The target is a DNA-binding response regulator from Enterobacteriaceae.

Target sequence: MTKHDAIRISQLHQIFPEVQLTERQKDIAVMYVIGCTVEEIASEKGITTDGVMYHLNLVKRAVGSATLVGVRTTAFLRMMAILLTRES

Starting minibinder sequence: MRSIVERRIEAALRAFRRLRREGKSLEEIGDYFTDPRSGFGPNQFVLAYAALGPDDPEAREEARRVMLRLYRRLARAAR

This is the structural model for those sequences.
């Protein structure tokens, strides 16, 4: 496995281990935390922006954040722990 | 066509590699990724470092210090 394989979408689901989140919700969460807009996520997943917001609010609640911006900050901390504590 | 996630990650990898070739420190690169004008974000910096960054223990400790500093700035901004 190369370093590039460590950034595949399926491996990024480790950022969101919460069992109440569906695989779709984890996909949406990953897109959001790497900087995609709600509109870009909606287009990519083939759903409405209201549908994206619905899923992101469930992600926000699952991680215990008061804001969607806080979901991105939480993801930062989790990626530090996951990616920087591993042997290369 | 690659997915939007893959394209954003690839753009971050290209930027990280370029800044390393220019002699920028990890601190300077982290500051670039968190500058709103770059179009990137701090999470892309972490991913790029994990993929392309120097991996010796001293470099990893420096990266950890840089990332903790960036985290504290982000946490303040999120309030």

All structures and binding effects described here are computed, and only experiments could confirm them.

What does V46E do to the binder's third helix, where the valine rests against target F76 and M79?

Result: The variant is inferior by the score and is dropped. Glutamate keeps both neighbors, reaches target L83 and hydrogen-bonds to the M80 backbone. Placing a charge among these hydrophobic residues probably costs more than the added contacts return.

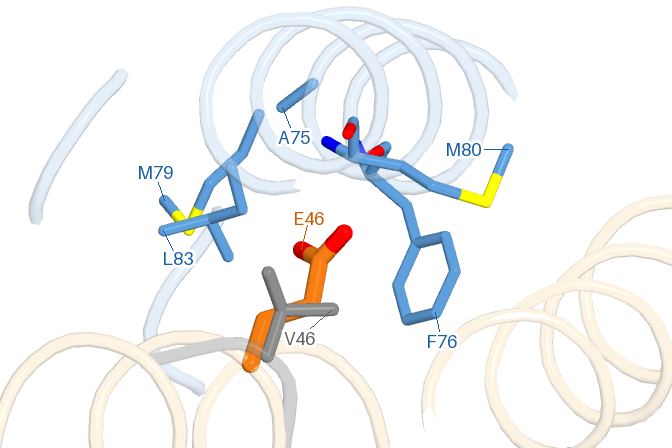
V46E with target F76, M79, M80 and L83; the old side chain is gray, the new one orange and the target's residues blue. The close-ups each come from a single predicted structure, whose polar contacts are dashed; the text counts only contacts that most of the models share.

How does G53R+M67A fare? Binder G53 lies in a loop without lasting target contact, while M67, in the fourth helix, meets target F76, M80 and L84.

Result: The calculation disfavors the pair. Arginine finds no steady partner, alanine loses target L84, and binder N43 loses its hydrogen bonds to the target's R72 and F76 backbones. Shortening the methionine may loosen the packing, though neither replacement is tested alone.

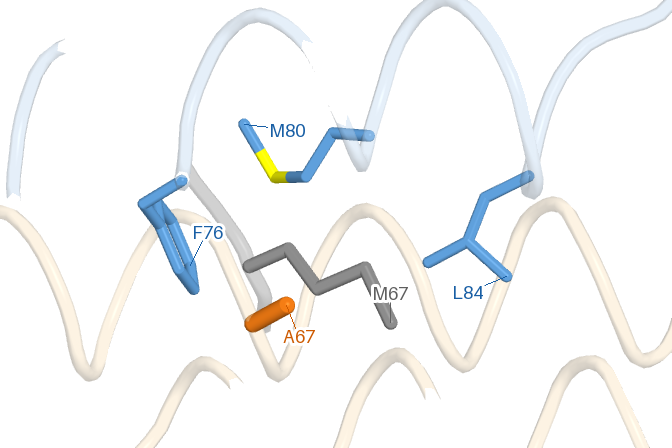
M67A beside target F76, M80 and L84.

What if V5A trims a first-helix side chain that contacts target I9, M31 and I34?

Result: V5A is predicted to be helpful and enters the parent sequence, the best design so far. Alanine keeps the same partners. Binder I9, L13 and L47 gain contacts with target I34, I7 and L12, respectively, while binder I4 and R8 lose some packing. A smaller side chain may let the helix settle more comfortably.

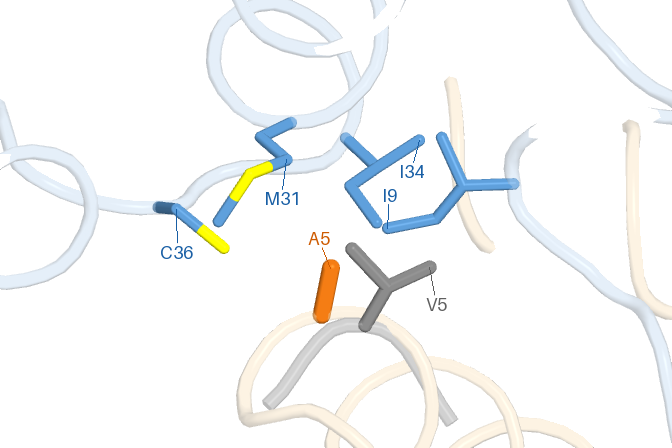
V5A among target I9, M31, I34 and C36.

What comes of R17K+R60D? Binder R17, in the first helix, forms a salt bridge with target D5, and binder R60, in the fourth, hydrogen-bonds to the target's L84 backbone.

Result: The pair is computed to be strongly unfavorable. Lysine has no lasting contact, and aspartate trades the backbone bond for a salt bridge with target R86. Arginine's reach and hydrogen-bond donors may matter at either position.

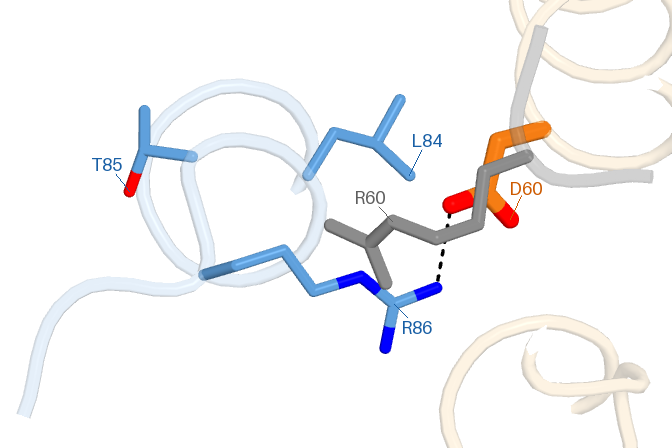
R60D near target L84, T85 and R86.

How does R8K+A51Y compare? In the first helix, R8 lies against target G35 and C36 and pairs with E40; in the third, A51 only grazes target H4 and I7.

Result: Superior by the score, this variant becomes the parent sequence. Lysine preserves the packing and salt bridge, while tyrosine lies against target T2 and I7. The ring plausibly covers surface that alanine leaves open, but the gain belongs to the pair.

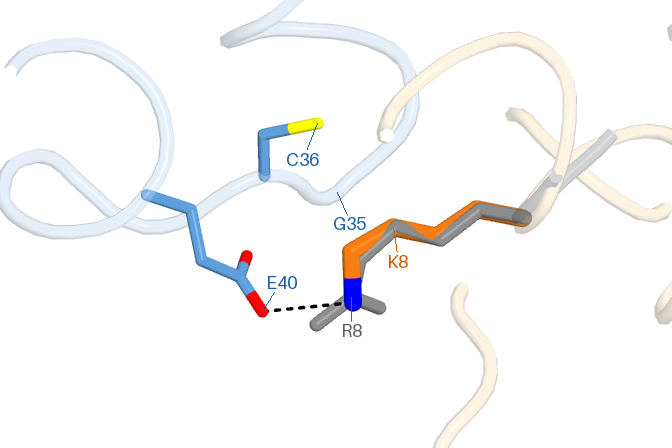
R8K with target G35, C36 and E40.

What happens with N43T? This third-helix asparagine hydrogen-bonds to the target backbone at V33, R72 and F76, and touches F76 and M79.

Result: The replacement is predicted to be very harmful. Threonine retains only the bond to target V33 and the contact with M79. Its short, branched side chain apparently cannot span the site as the amide does.

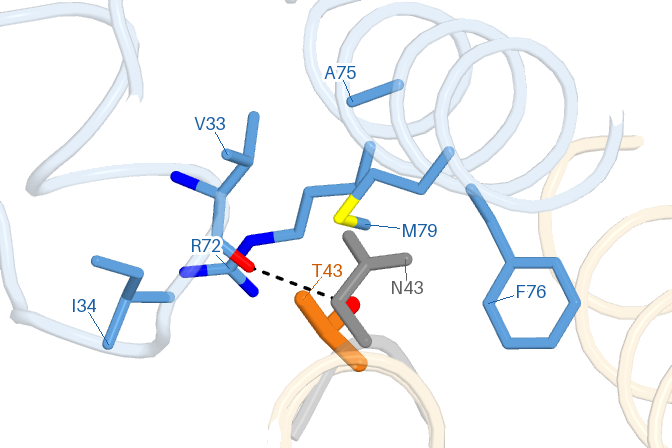
N43T among target V33, R72, F76 and M79.

What is the effect of Q44L+L47I+R64A? In the third helix, Q44 hydrogen-bonds to the target's I34 backbone, and binder L47 touches target L12, I34 and M79. Fourth-helix R64 leans on target L84.

Result: The calculation favors the variant, and all three replacements join the parent sequence. Leucine packs against target I34, isoleucine keeps only M79, and alanine still meets L84. Binder A50, Y51 and R60 gain hydrogen bonds to target R86, Q11 and L83, respectively. This suggests better overall seating, without singling out one replacement.

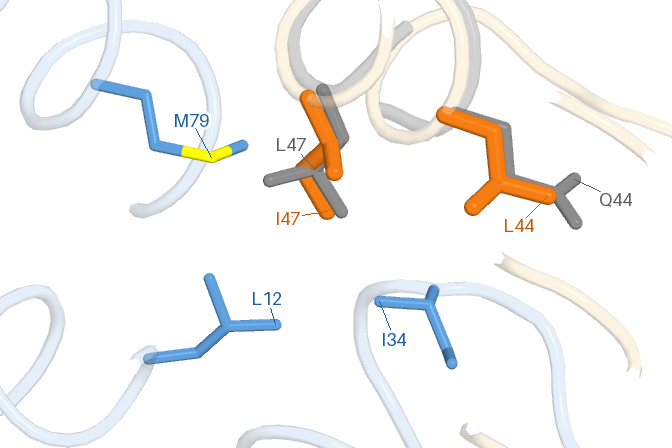
Q44L and L47I with target L12, I34 and M79.

What about larger side chains, as in L44F+V46W+A64V? Binder L44 touches target I34, binder V46 meets target F76 and M79, and binder A64 meets target L84.

Result: The variant is far inferior by the score. Those contacts persist and tryptophan adds target I15, but binder N43 loses its bonds to target R72 and F76 and its contact with M79. The added bulk may push the asparagine out of place.

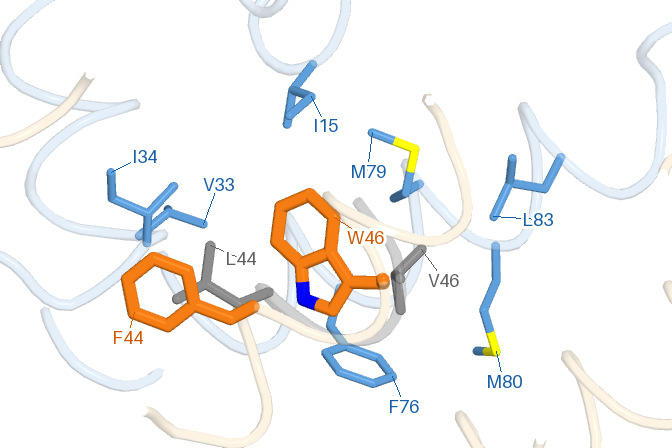
L44F and V46W with target I15, I34, F76 and M79.

How does I9V+L68V turn out? Binder I9, in the first helix, contacts target I7 and I34, while fourth-helix L68 merely brushes target M80.

Result: The pair is predicted to be harmless but no better, so the parent sequence stays. Binder V9 keeps target I34 and loses I7, and binder V68 still brushes target M80. Both positions seem to tolerate trimming.

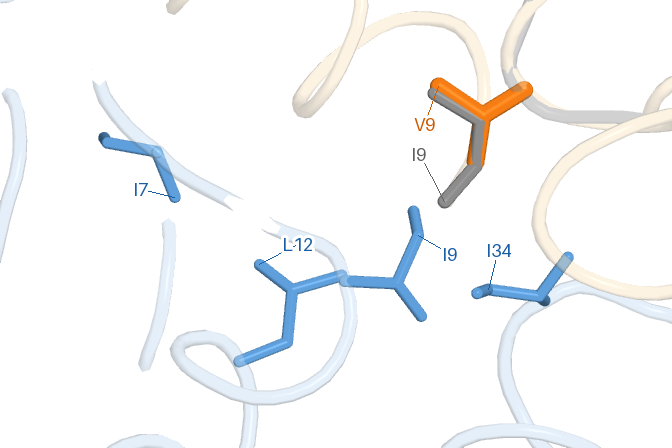
Binder I9V with target I7, I9, L12 and I34.

What does A50D do, given that this third-helix alanine touches target L83 and hydrogen-bonds through its backbone to target R86?

Result: The calculation is essentially indifferent, and A50D is not kept. Aspartate retains target L83 and forms a salt bridge with R86, while binder Y51 loses its bond to target Q11. Gain and loss may cancel.

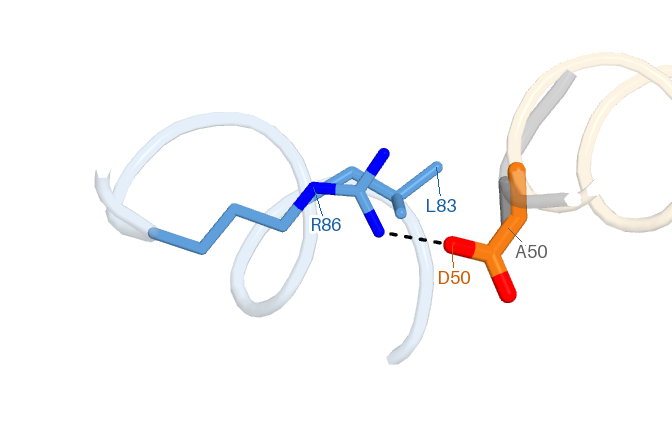
A50D beside target L83 and R86.

And Y49D, next door, where the tyrosine only skims target L83 and R86?

Result: This is computed to be unfavorable. Aspartate makes glancing contact with target K3 and L84. Binder D55 gains a salt bridge with target K3, but binder Y51 and R60 lose bonds to target Q11 and L83, respectively. The tyrosine's own contacts do not explain the outcome, so the effect may be indirect.

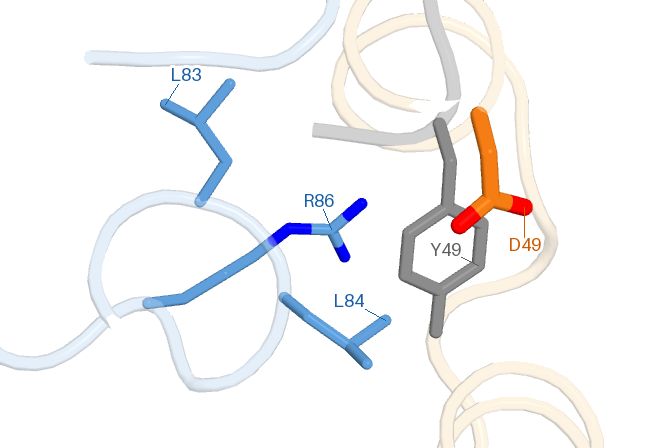
Y49D near target L83, L84 and R86.

Where does A5F+N43M+Y51E land? Binder A5 touches target I34, binder N43 bonds to the target backbone at V33, R72 and F76, and binder Y51 contacts target I7 and Q11.

Result: It is about level by the score and is not adopted. Methionine gives up the hydrogen bonds but packs against target V33, I34, A75, F76 and M79. Phenylalanine spreads across target I7, R8, I9, L12, V30 and I34, while glutamate keeps only I7. Binder K8 loses its salt bridge. Broader hydrophobic packing may offset the lost polar contacts.

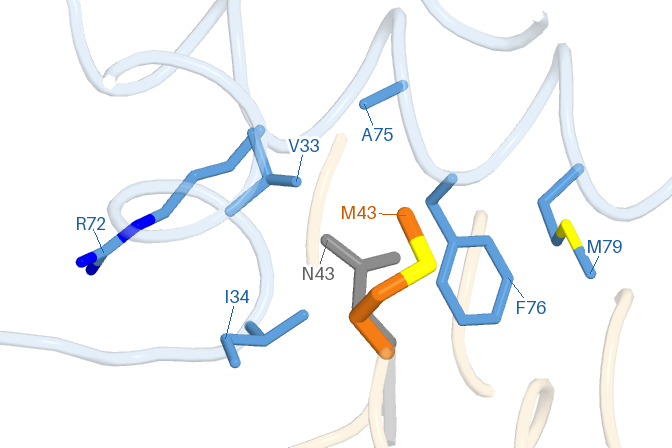
N43M among target V33, I34, A75, F76 and M79.

What follows from E6D+Y71Q? First-helix E6 rests on target I7 and R8, and fourth-helix Y71 covers target T73, F76 and L77.

Result: The variant is disfavored by the calculation. Aspartate scarcely reaches target R8 and I9, and glutamine loses target T73. Both side chains cover less surface, and either could be responsible.

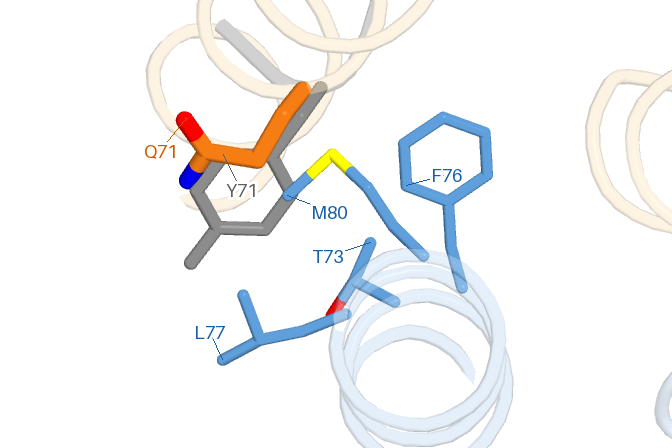
Y71Q with target T73, F76, L77 and M80.

What if N43L puts a similarly sized nonpolar group in place of the amide that bonds to target V33, R72 and F76?

Result: The calculation strongly disfavors it. Leucine touches target V33, A75 and M79, but loses F76 and cannot make the hydrogen bonds. Matching asparagine's size appears insufficient when nothing makes up for those interactions.

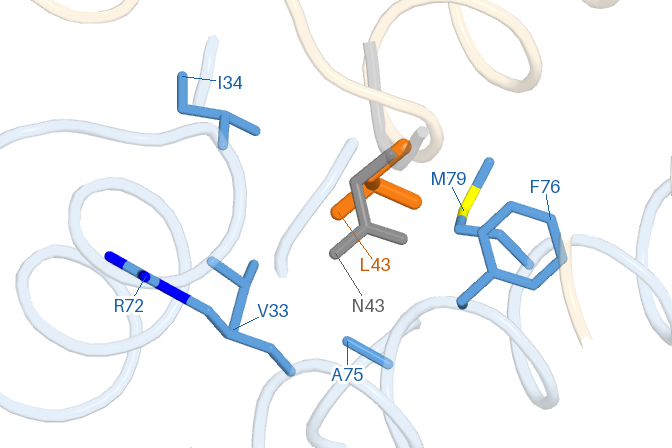
N43L among target V33, R72, A75, F76 and M79.

How does N43E+L44Y fare, changing both that backbone-bonding asparagine and the adjacent leucine, which rests on target I34?

Result: The pair is predicted to be severely harmful. Tyrosine keeps target I34 and bonds to its backbone, but glutamate loses all the asparagine's contacts and touches only I34. A carboxylate cannot donate hydrogen bonds to backbone carbonyls, which is a likely cause, although the tyrosine may contribute.

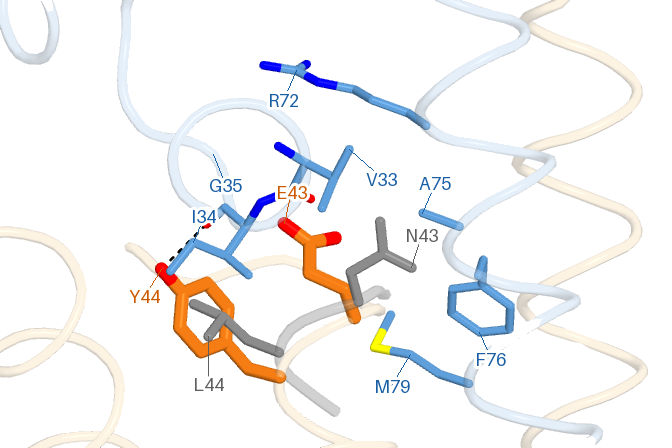
N43E and L44Y with target V33, I34, R72 and F76.

Does anything change with R2K, in a binder loop that makes no lasting target contact?

Result: It is computed to be neutral and is not carried forward. Lysine likewise finds no steady partner, consistent with a conservative swap outside the interface.

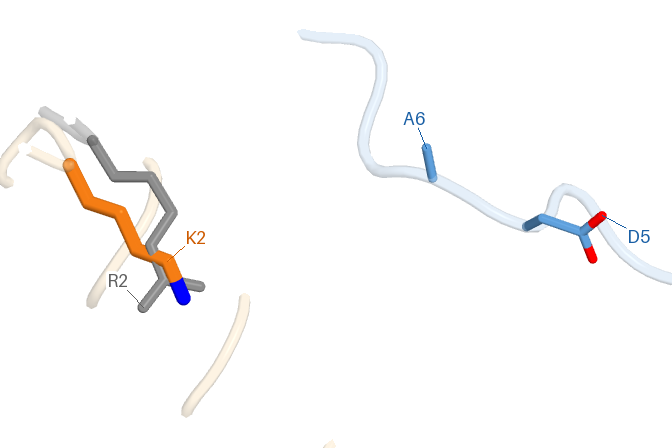
R2K with target D5 and A6.

What does E10Q+L13K+N43S bring? In the first helix, E10 grazes target I7 and binder L13 packs against it, while binder N43 bonds to target V33, R72 and F76.

Result: By the score, the variant is inferior to the parent sequence. Neither glutamine nor lysine holds a target contact, and serine touches and bonds to target V33 alone. Lost packing and lost hydrogen bonds could both contribute.

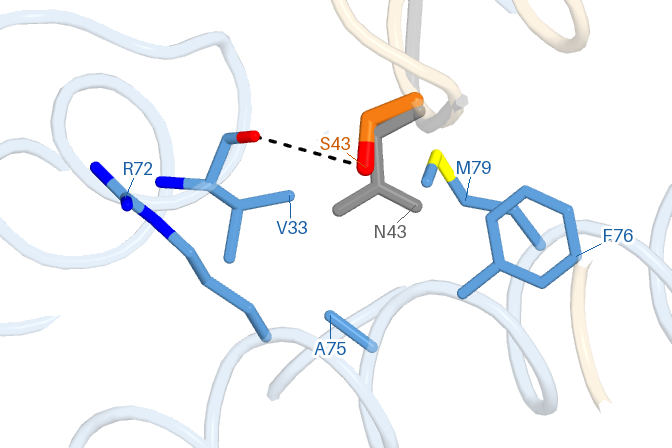
N43S among target V33, R72, F76 and M79.

The best design overall carries V5A+R8K+Q44L+L47I+A51Y+R64A. It is far superior to the start by the score, and its interface is predicted with confidence.

Final sequence: MRSIAERKIEAALRAFRRLRREGKSLEEIGDYFTDPRSGFGPNLFVIAYAYLGPDDPEAREEAARVMLRLYRRLARAAR

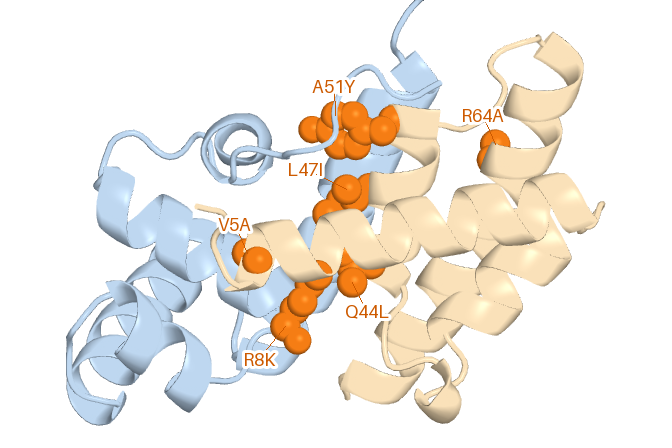
The final complex, with the target pale blue, the binder pale orange and side chains that differ from the start as orange spheres.

For this target, the predictions favor asparagine at binder position 43, bonding to the target backbone at V33, R72 and F76. Threonine and leucine each do much worse, and methionine breaks even in a variant with other changes. Around this anchor, binder P42, V46, I47, M67, L70, Y71 and L74 supply hydrophobic cover for target F76, L77, M79 and M80.

Along the target's I7 and I34 surface, the favored design combines a small binder A5 with nonpolar I9, L13 and L44 and aromatic Y51. At the edges, positive binder K8 pairs with target E40, negative binder D55 pairs with target R86, and binder R60 donates hydrogen bonds to the target backbone around L84.

The predictions argue against acidic residues at binder positions 46 and 49. With less certainty, because the replacements come in groups, they also discourage adding bulk beside binder N43, shrinking M67 or Y71, and reversing the charge of R60. An extra contact is no guarantee of a gain, especially when it disturbs existing hydrogen bonds.